Researcher: This site on the anti-sigma factor antagonist from Calditrichota mixes charged side chains, hydrophobic ones and exposed backbone. How does a nanobody cover such a surface while giving the buried polar groups partners?

The target sequence is: MREKTVHFVENQKGDVTILSVKGNLAHKEDMDKLNSYVMSVVEKNGPKIILDLKNVSMISSLGIGGIIRAMRLVREKKGDVKLTSVNASVRKVFDITKLNEIIEIHNSSESALEAFALNGPTGG

The starting nanobody is: QVQLVESGGGLVQAGGSLRLSCAASGFTGRPAKMAWYRQAPGKEREWVAAIRVRLGETKYADSVKGRFTISRDNAKNTVYLQMNSLKPEDTAVYYCYVASYGNYWGQGTQVTVSA

Modeller: We can compare mutants with the template, the best design so far, numbering each chain sequentially. Structures and binding outcomes alike are computed, not measured.

Researcher: Take R54A in CDR2. The arginine forms a salt bridge with target E101 and rests against I102.

Modeller: Predicted binding is about the same. Alanine only grazes E101, and binder K33 loses its hydrogen bond to the target's G124 backbone. The salt bridge seems dispensable, so the template stays.

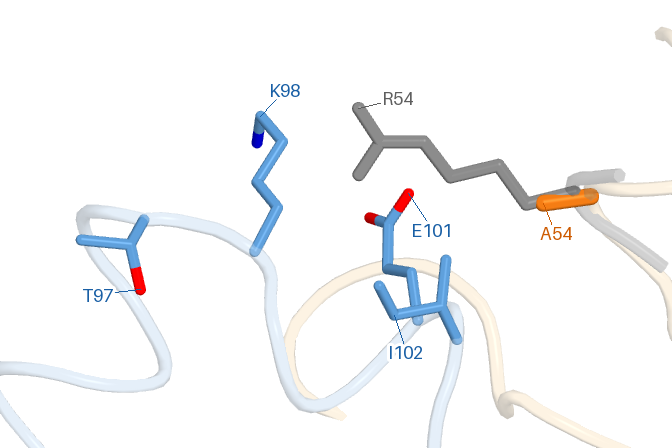
R54A near target K98, E101 and I102, with the old side chain gray, the new one orange and target residues blue. In every panel, a dashed line is a polar contact in that particular model; the description keeps to bonds found in a majority of the models.

Researcher: What about P31F with R52Y? CDR1's P31 brushes target E101, while CDR2's R52 pairs with D80 and lies against R75 despite their like charges.

Modeller: The modelled interaction gets weaker. Neither aromatic ring finds much contact, the D80 salt bridge disappears, and binder T28 and R30 lose their backbone hydrogen bonds. Either swap could be responsible.

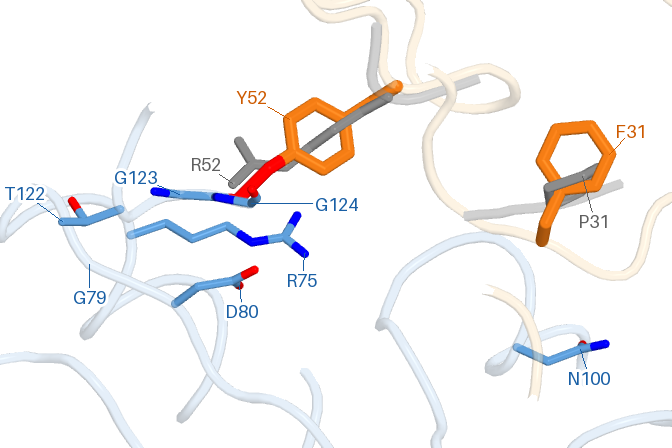
P31F and R52Y with target R75, D80 and N100.

Researcher: And Y97F in CDR3, where tyrosine barely reaches target A115 and N119?

Modeller: The prediction hardly moves. Phenylalanine makes no steady target contact, suggesting the hydroxyl contributes little. We keep the template.

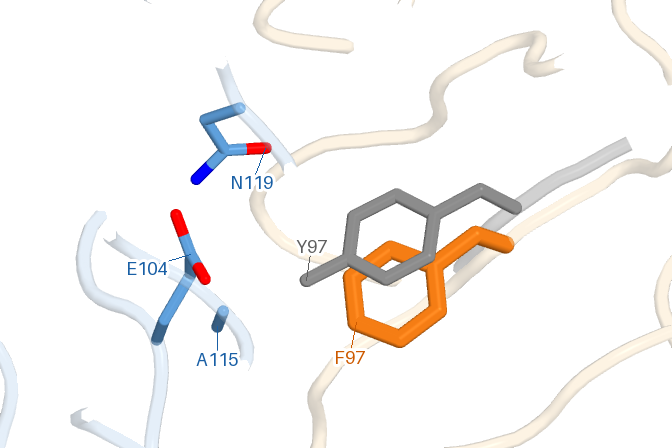
Y97F near target E104, A115 and N119.

Researcher: In CDR1, consider A32P with K33R. A32 sits against target E101, I102 and I103. K33 pairs with E104 and bonds to the G124 backbone, but lies near the like-charged K82.

Modeller: This mutant is predicted to bind better and becomes the template. Proline keeps alanine's contacts and adds E104, while arginine only skims E104, P121 and G124. A stiffer loop or relief from K82 could help, but the swaps' effects cannot be separated.

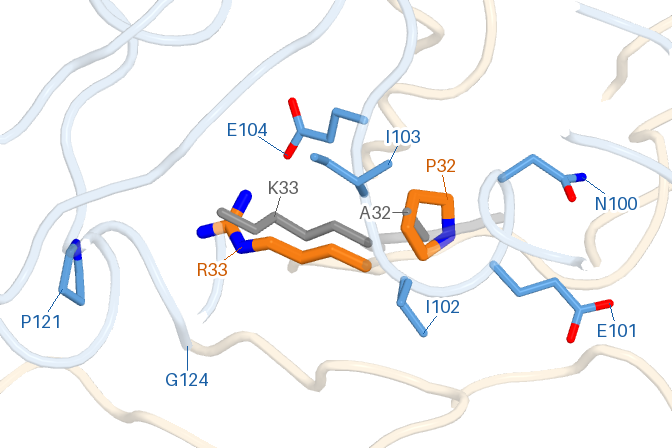
A32P and K33R beside target E101 to E104 and G124.

Researcher: What does N103H do in CDR3? The asparagine hydrogen-bonds to target H106, S111 and E114.

Modeller: The modelled interaction gets stronger, so histidine is carried forward. It bonds to both the side chain and backbone of S111 and packs against S111, E114 and A115. Covering this helix with a ring probably outweighs the lost bonds.

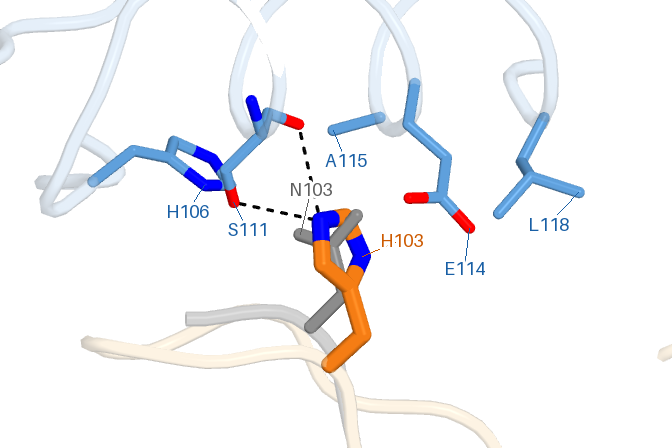
N103H with target H106, S111, E114 and A115.

Researcher: Also in CDR3, S100Q replaces a serine that scarcely touches target I105.

Modeller: Predicted binding improves, and Q100 joins the template. Glutamine hydrogen-bonds to the target backbone at N100, I103 and I105, and lies against E104 and I105. Its longer reach likely lets the amide satisfy groups that serine cannot.

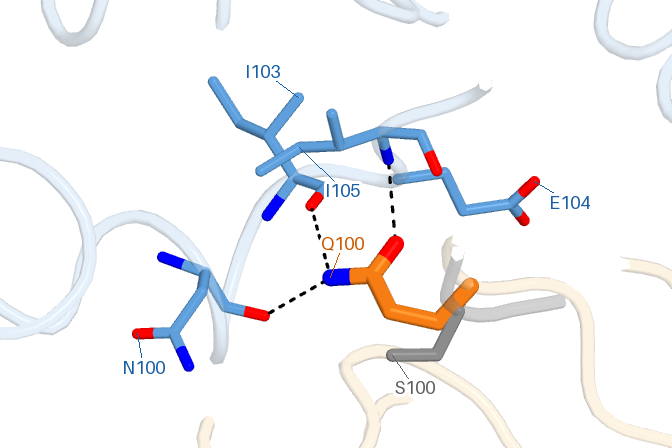
S100Q with target N100, I103, E104 and I105.

Researcher: How about R54Y? In this template, arginine contacts target K98, E101 and I102, still with the E101 salt bridge.

Modeller: It comes out about level, leaving the template unchanged. Tyrosine contacts M71, R72 and I102 and hydrogen-bonds to R72. Binder V53 gains contact with E101 as L55 leaves I102, so one set of contacts apparently substitutes for another.

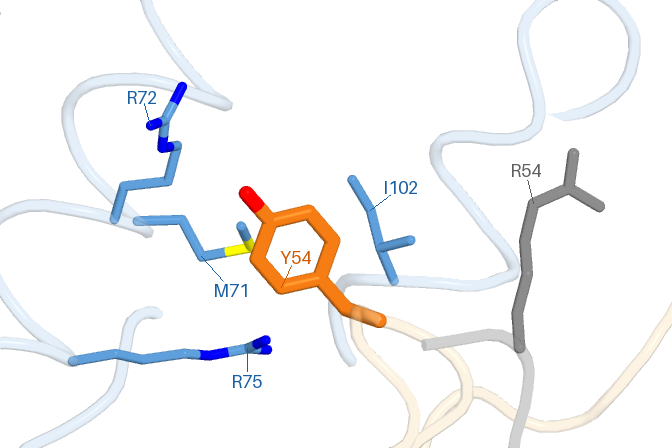
R54Y with target M71, R72 and I102, the old binder laid onto the new pose.

Researcher: K59D reverses a CDR2 charge that lies at the fringe of target G124.

Modeller: Predicted binding is essentially unchanged, and lysine stays. Aspartate only brushes P121, so this position is probably too peripheral for charge to matter.

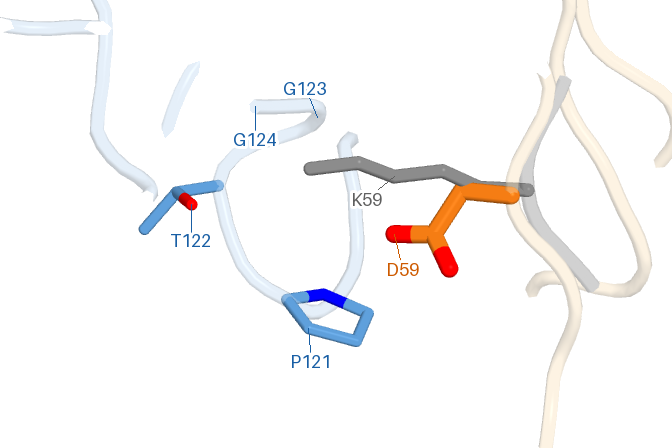
K59D near target P121 to G124.

Researcher: Then L55Y, where CDR2's leucine leans on target I102?

Modeller: The modelled interaction holds steady. Tyrosine also leans on I102, while binder R54 loses its packing against E101. Either hydrophobic side chain seems adequate, and leucine remains.

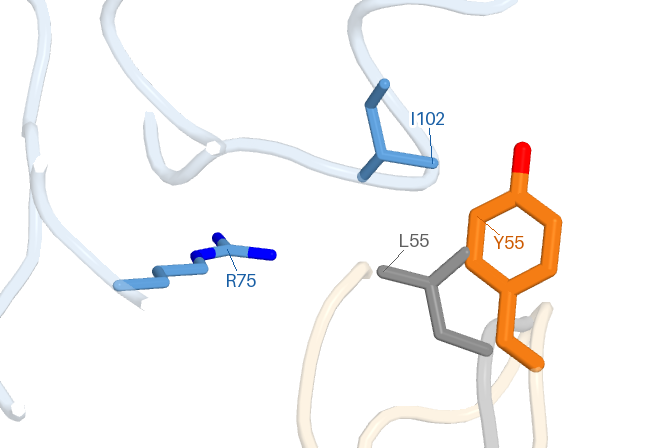
L55Y near target R75 and I102.

Researcher: Consider Y101H in CDR3. Tyrosine packs against target R91 and I105, with a backbone-to-backbone hydrogen bond to I105.

Modeller: There is no clear predicted difference, so tyrosine stays. Histidine preserves those contacts and adds a hydrogen bond to R91. The shared ring packing and backbone pairing may be what count.

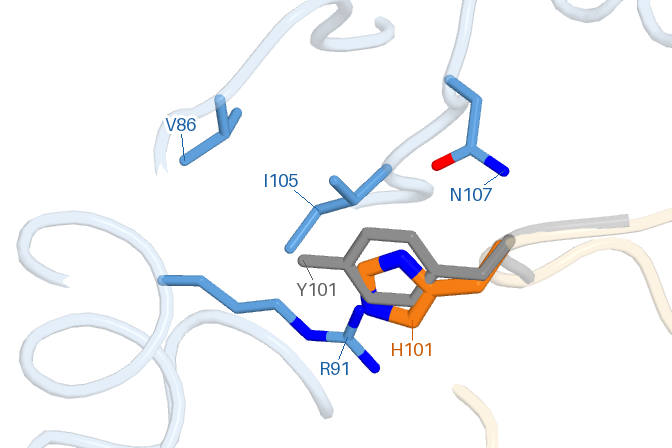
Y101H with target R91 and I105.

Researcher: What of T28D with R33Y in CDR1? T28 touches target D95 and bonds through its backbone to N100. In the template, R33 hydrogen-bonds to N119 and the G124 backbone.

Modeller: That pair is predicted to bind worse. Aspartate keeps the N100 bond and gains a salt bridge with R91, but sits near the negative D95. Tyrosine rests on N119 without arginine's bonds. Repulsion, lost bonds or both could explain it.

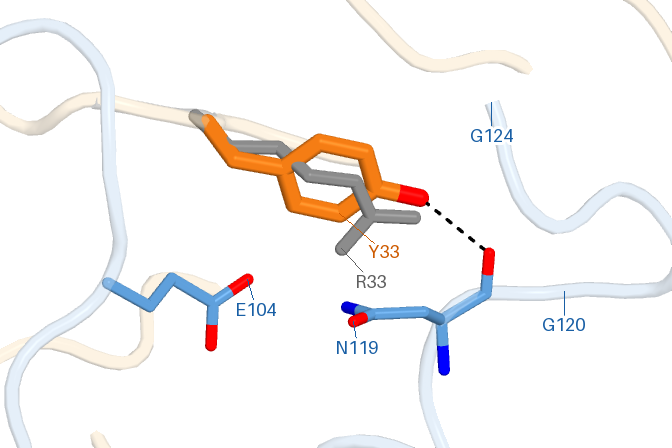
R33Y with target E104, N119 and G124.

Researcher: And L55R with A99H? L55 covers target I102, and CDR3's A99 lightly touches E104, H106 and A115.

Modeller: The modelled interaction gets far weaker. Arginine gives up I102 and approaches the positive R72. Histidine bonds to H106 and the I105 backbone, and binder Y101 gains bonds too, but binder Q100 loses its bonds to target N100 and I103, and T28 its bond to N100. Charge repulsion and crowding beside the glutamine are both plausible causes.

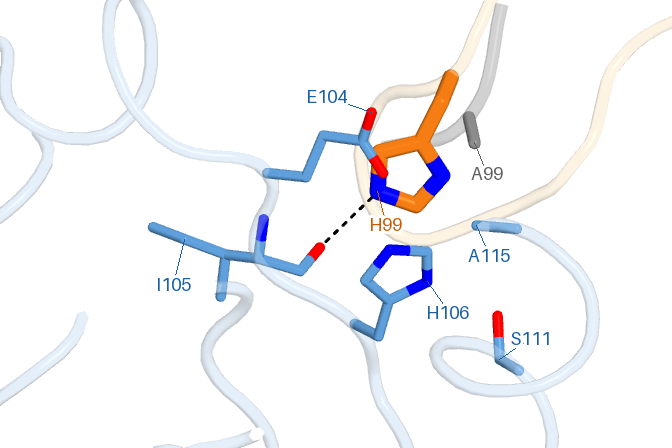
A99H with target E104, I105 and H106.

Researcher: What about P32V alone? Proline lies along target E101 to E104.

Modeller: Predicted binding weakens. Valine touches the same residues, and binder Y101 even gains a bond to target N107, so the contacts don't explain it. Proline's constrained backbone may hold CDR1 in a useful shape.

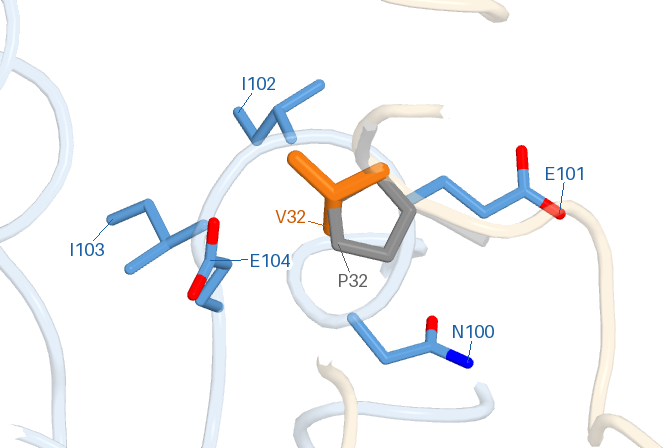
P32V beside target N100 to E104.

Researcher: Take R33Y with R54G. R33 bonds to target N119 and G124, and R54 spans K98, E101 and I102.

Modeller: This mutant is predicted to bind far worse. Tyrosine lies against E104 and N119 without hydrogen bonds, and glycine barely meets the target. Binder L55 also loses I102, and H103 its packing on S111. Since position 54 tolerated alanine and tyrosine, R33Y is a suspect, though glycine could also loosen CDR2.

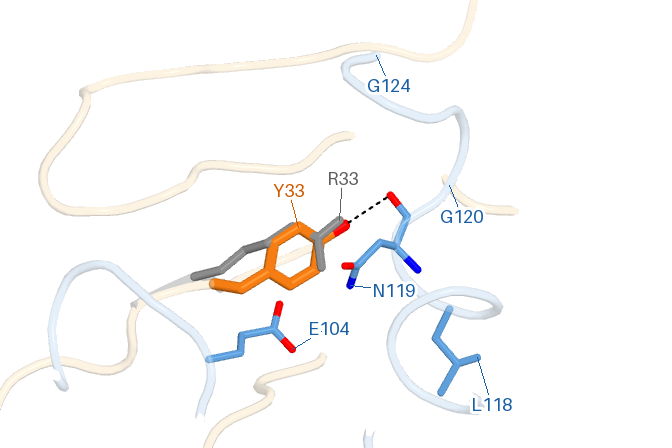
R33Y with target E104, L118, N119 and G124.

Researcher: How does P32S with A99F fare? P32 lines target E101 to E104, while A99 just reaches E104, H106 and A115.

Modeller: The modelled interaction is weaker. Serine retains only E101. Phenylalanine packs along E104 to H106 and binder Y101 gains contacts, but binder Q100 and T28 lose the same bonds as in the A99H mutant. Bulk at 99 may disturb them, although losing proline could be enough to explain the outcome.

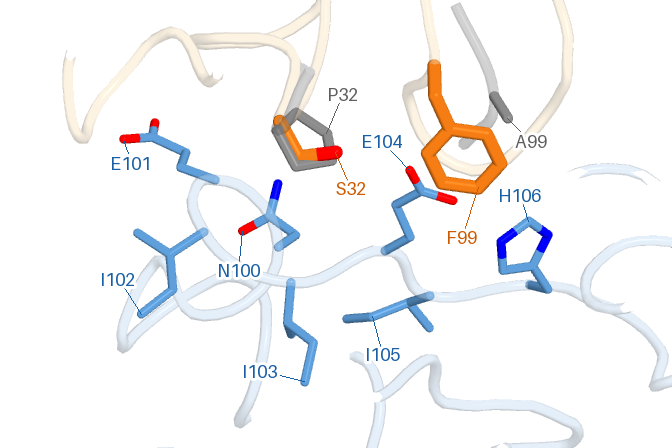
P32S and A99F along target N100 to H106.

Researcher: And P32R, replacing that same proline against target E101 to E104?

Modeller: Predicted binding becomes far worse. Arginine keeps those contacts and forms a salt bridge with E104, but comes close to the positive R75. Amid other shifts, binder R33 loses its bond to N119, Y37 trades its bond to L118 for one to N119, and R52 stops packing on R75. Bulk and repulsion probably compound the loss of proline.

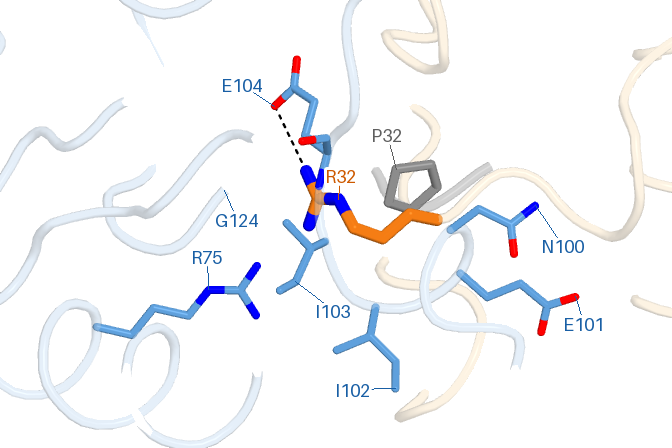
P32R with target R75 and E101 to E104.

Researcher: Which design comes out best overall?

Modeller: The one carrying A32P, K33R, N103H and S100Q. It is predicted to bind far better than the start, with a confidently modelled interface.

Its sequence is: QVQLVESGGGLVQAGGSLRLSCAASGFTGRPPRMAWYRQAPGKEREWVAAIRVRLGETKYADSVKGRFTISRDNAKNTVYLQMNSLKPEDTAVYYCYVAQYGHYWGQGTQVTVSA

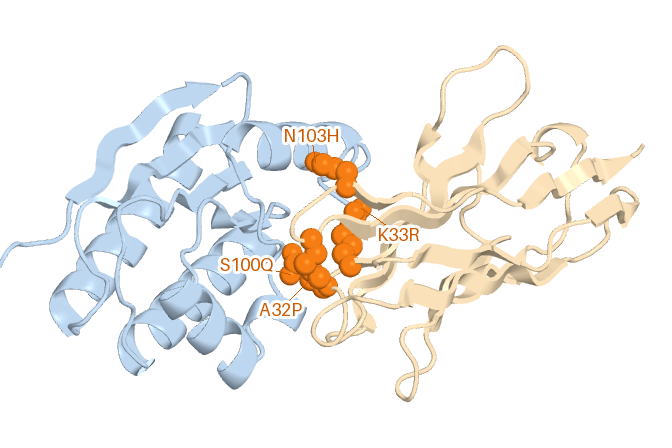
The final complex, with the target pale blue, the binder pale orange and side chains that differ from the start as orange spheres.

Researcher: So what does this target want from a binder?

Modeller: The predictions favor close pairing with target N100 to I105: proline at binder position 32, glutamine at 100 to reach the backbone, and a ring at 101 against R91 and I105. They also favor histidine at 103 for the helix bearing S111. Binder R30 and R52 supply salt bridges to E101 and D80, and framework Y37 and W105 cover L118, though none of these was changed alone. Positions 54, 55, 59 and 97 tolerate the single swaps tried.

Avoid replacing P32. With less certainty, because the evidence comes from paired swaps, keep arginine at 33 and a small residue at 99, and avoid placing new like charges beside target R72, R75 or D95. A new salt bridge alone does not ensure better predicted binding here.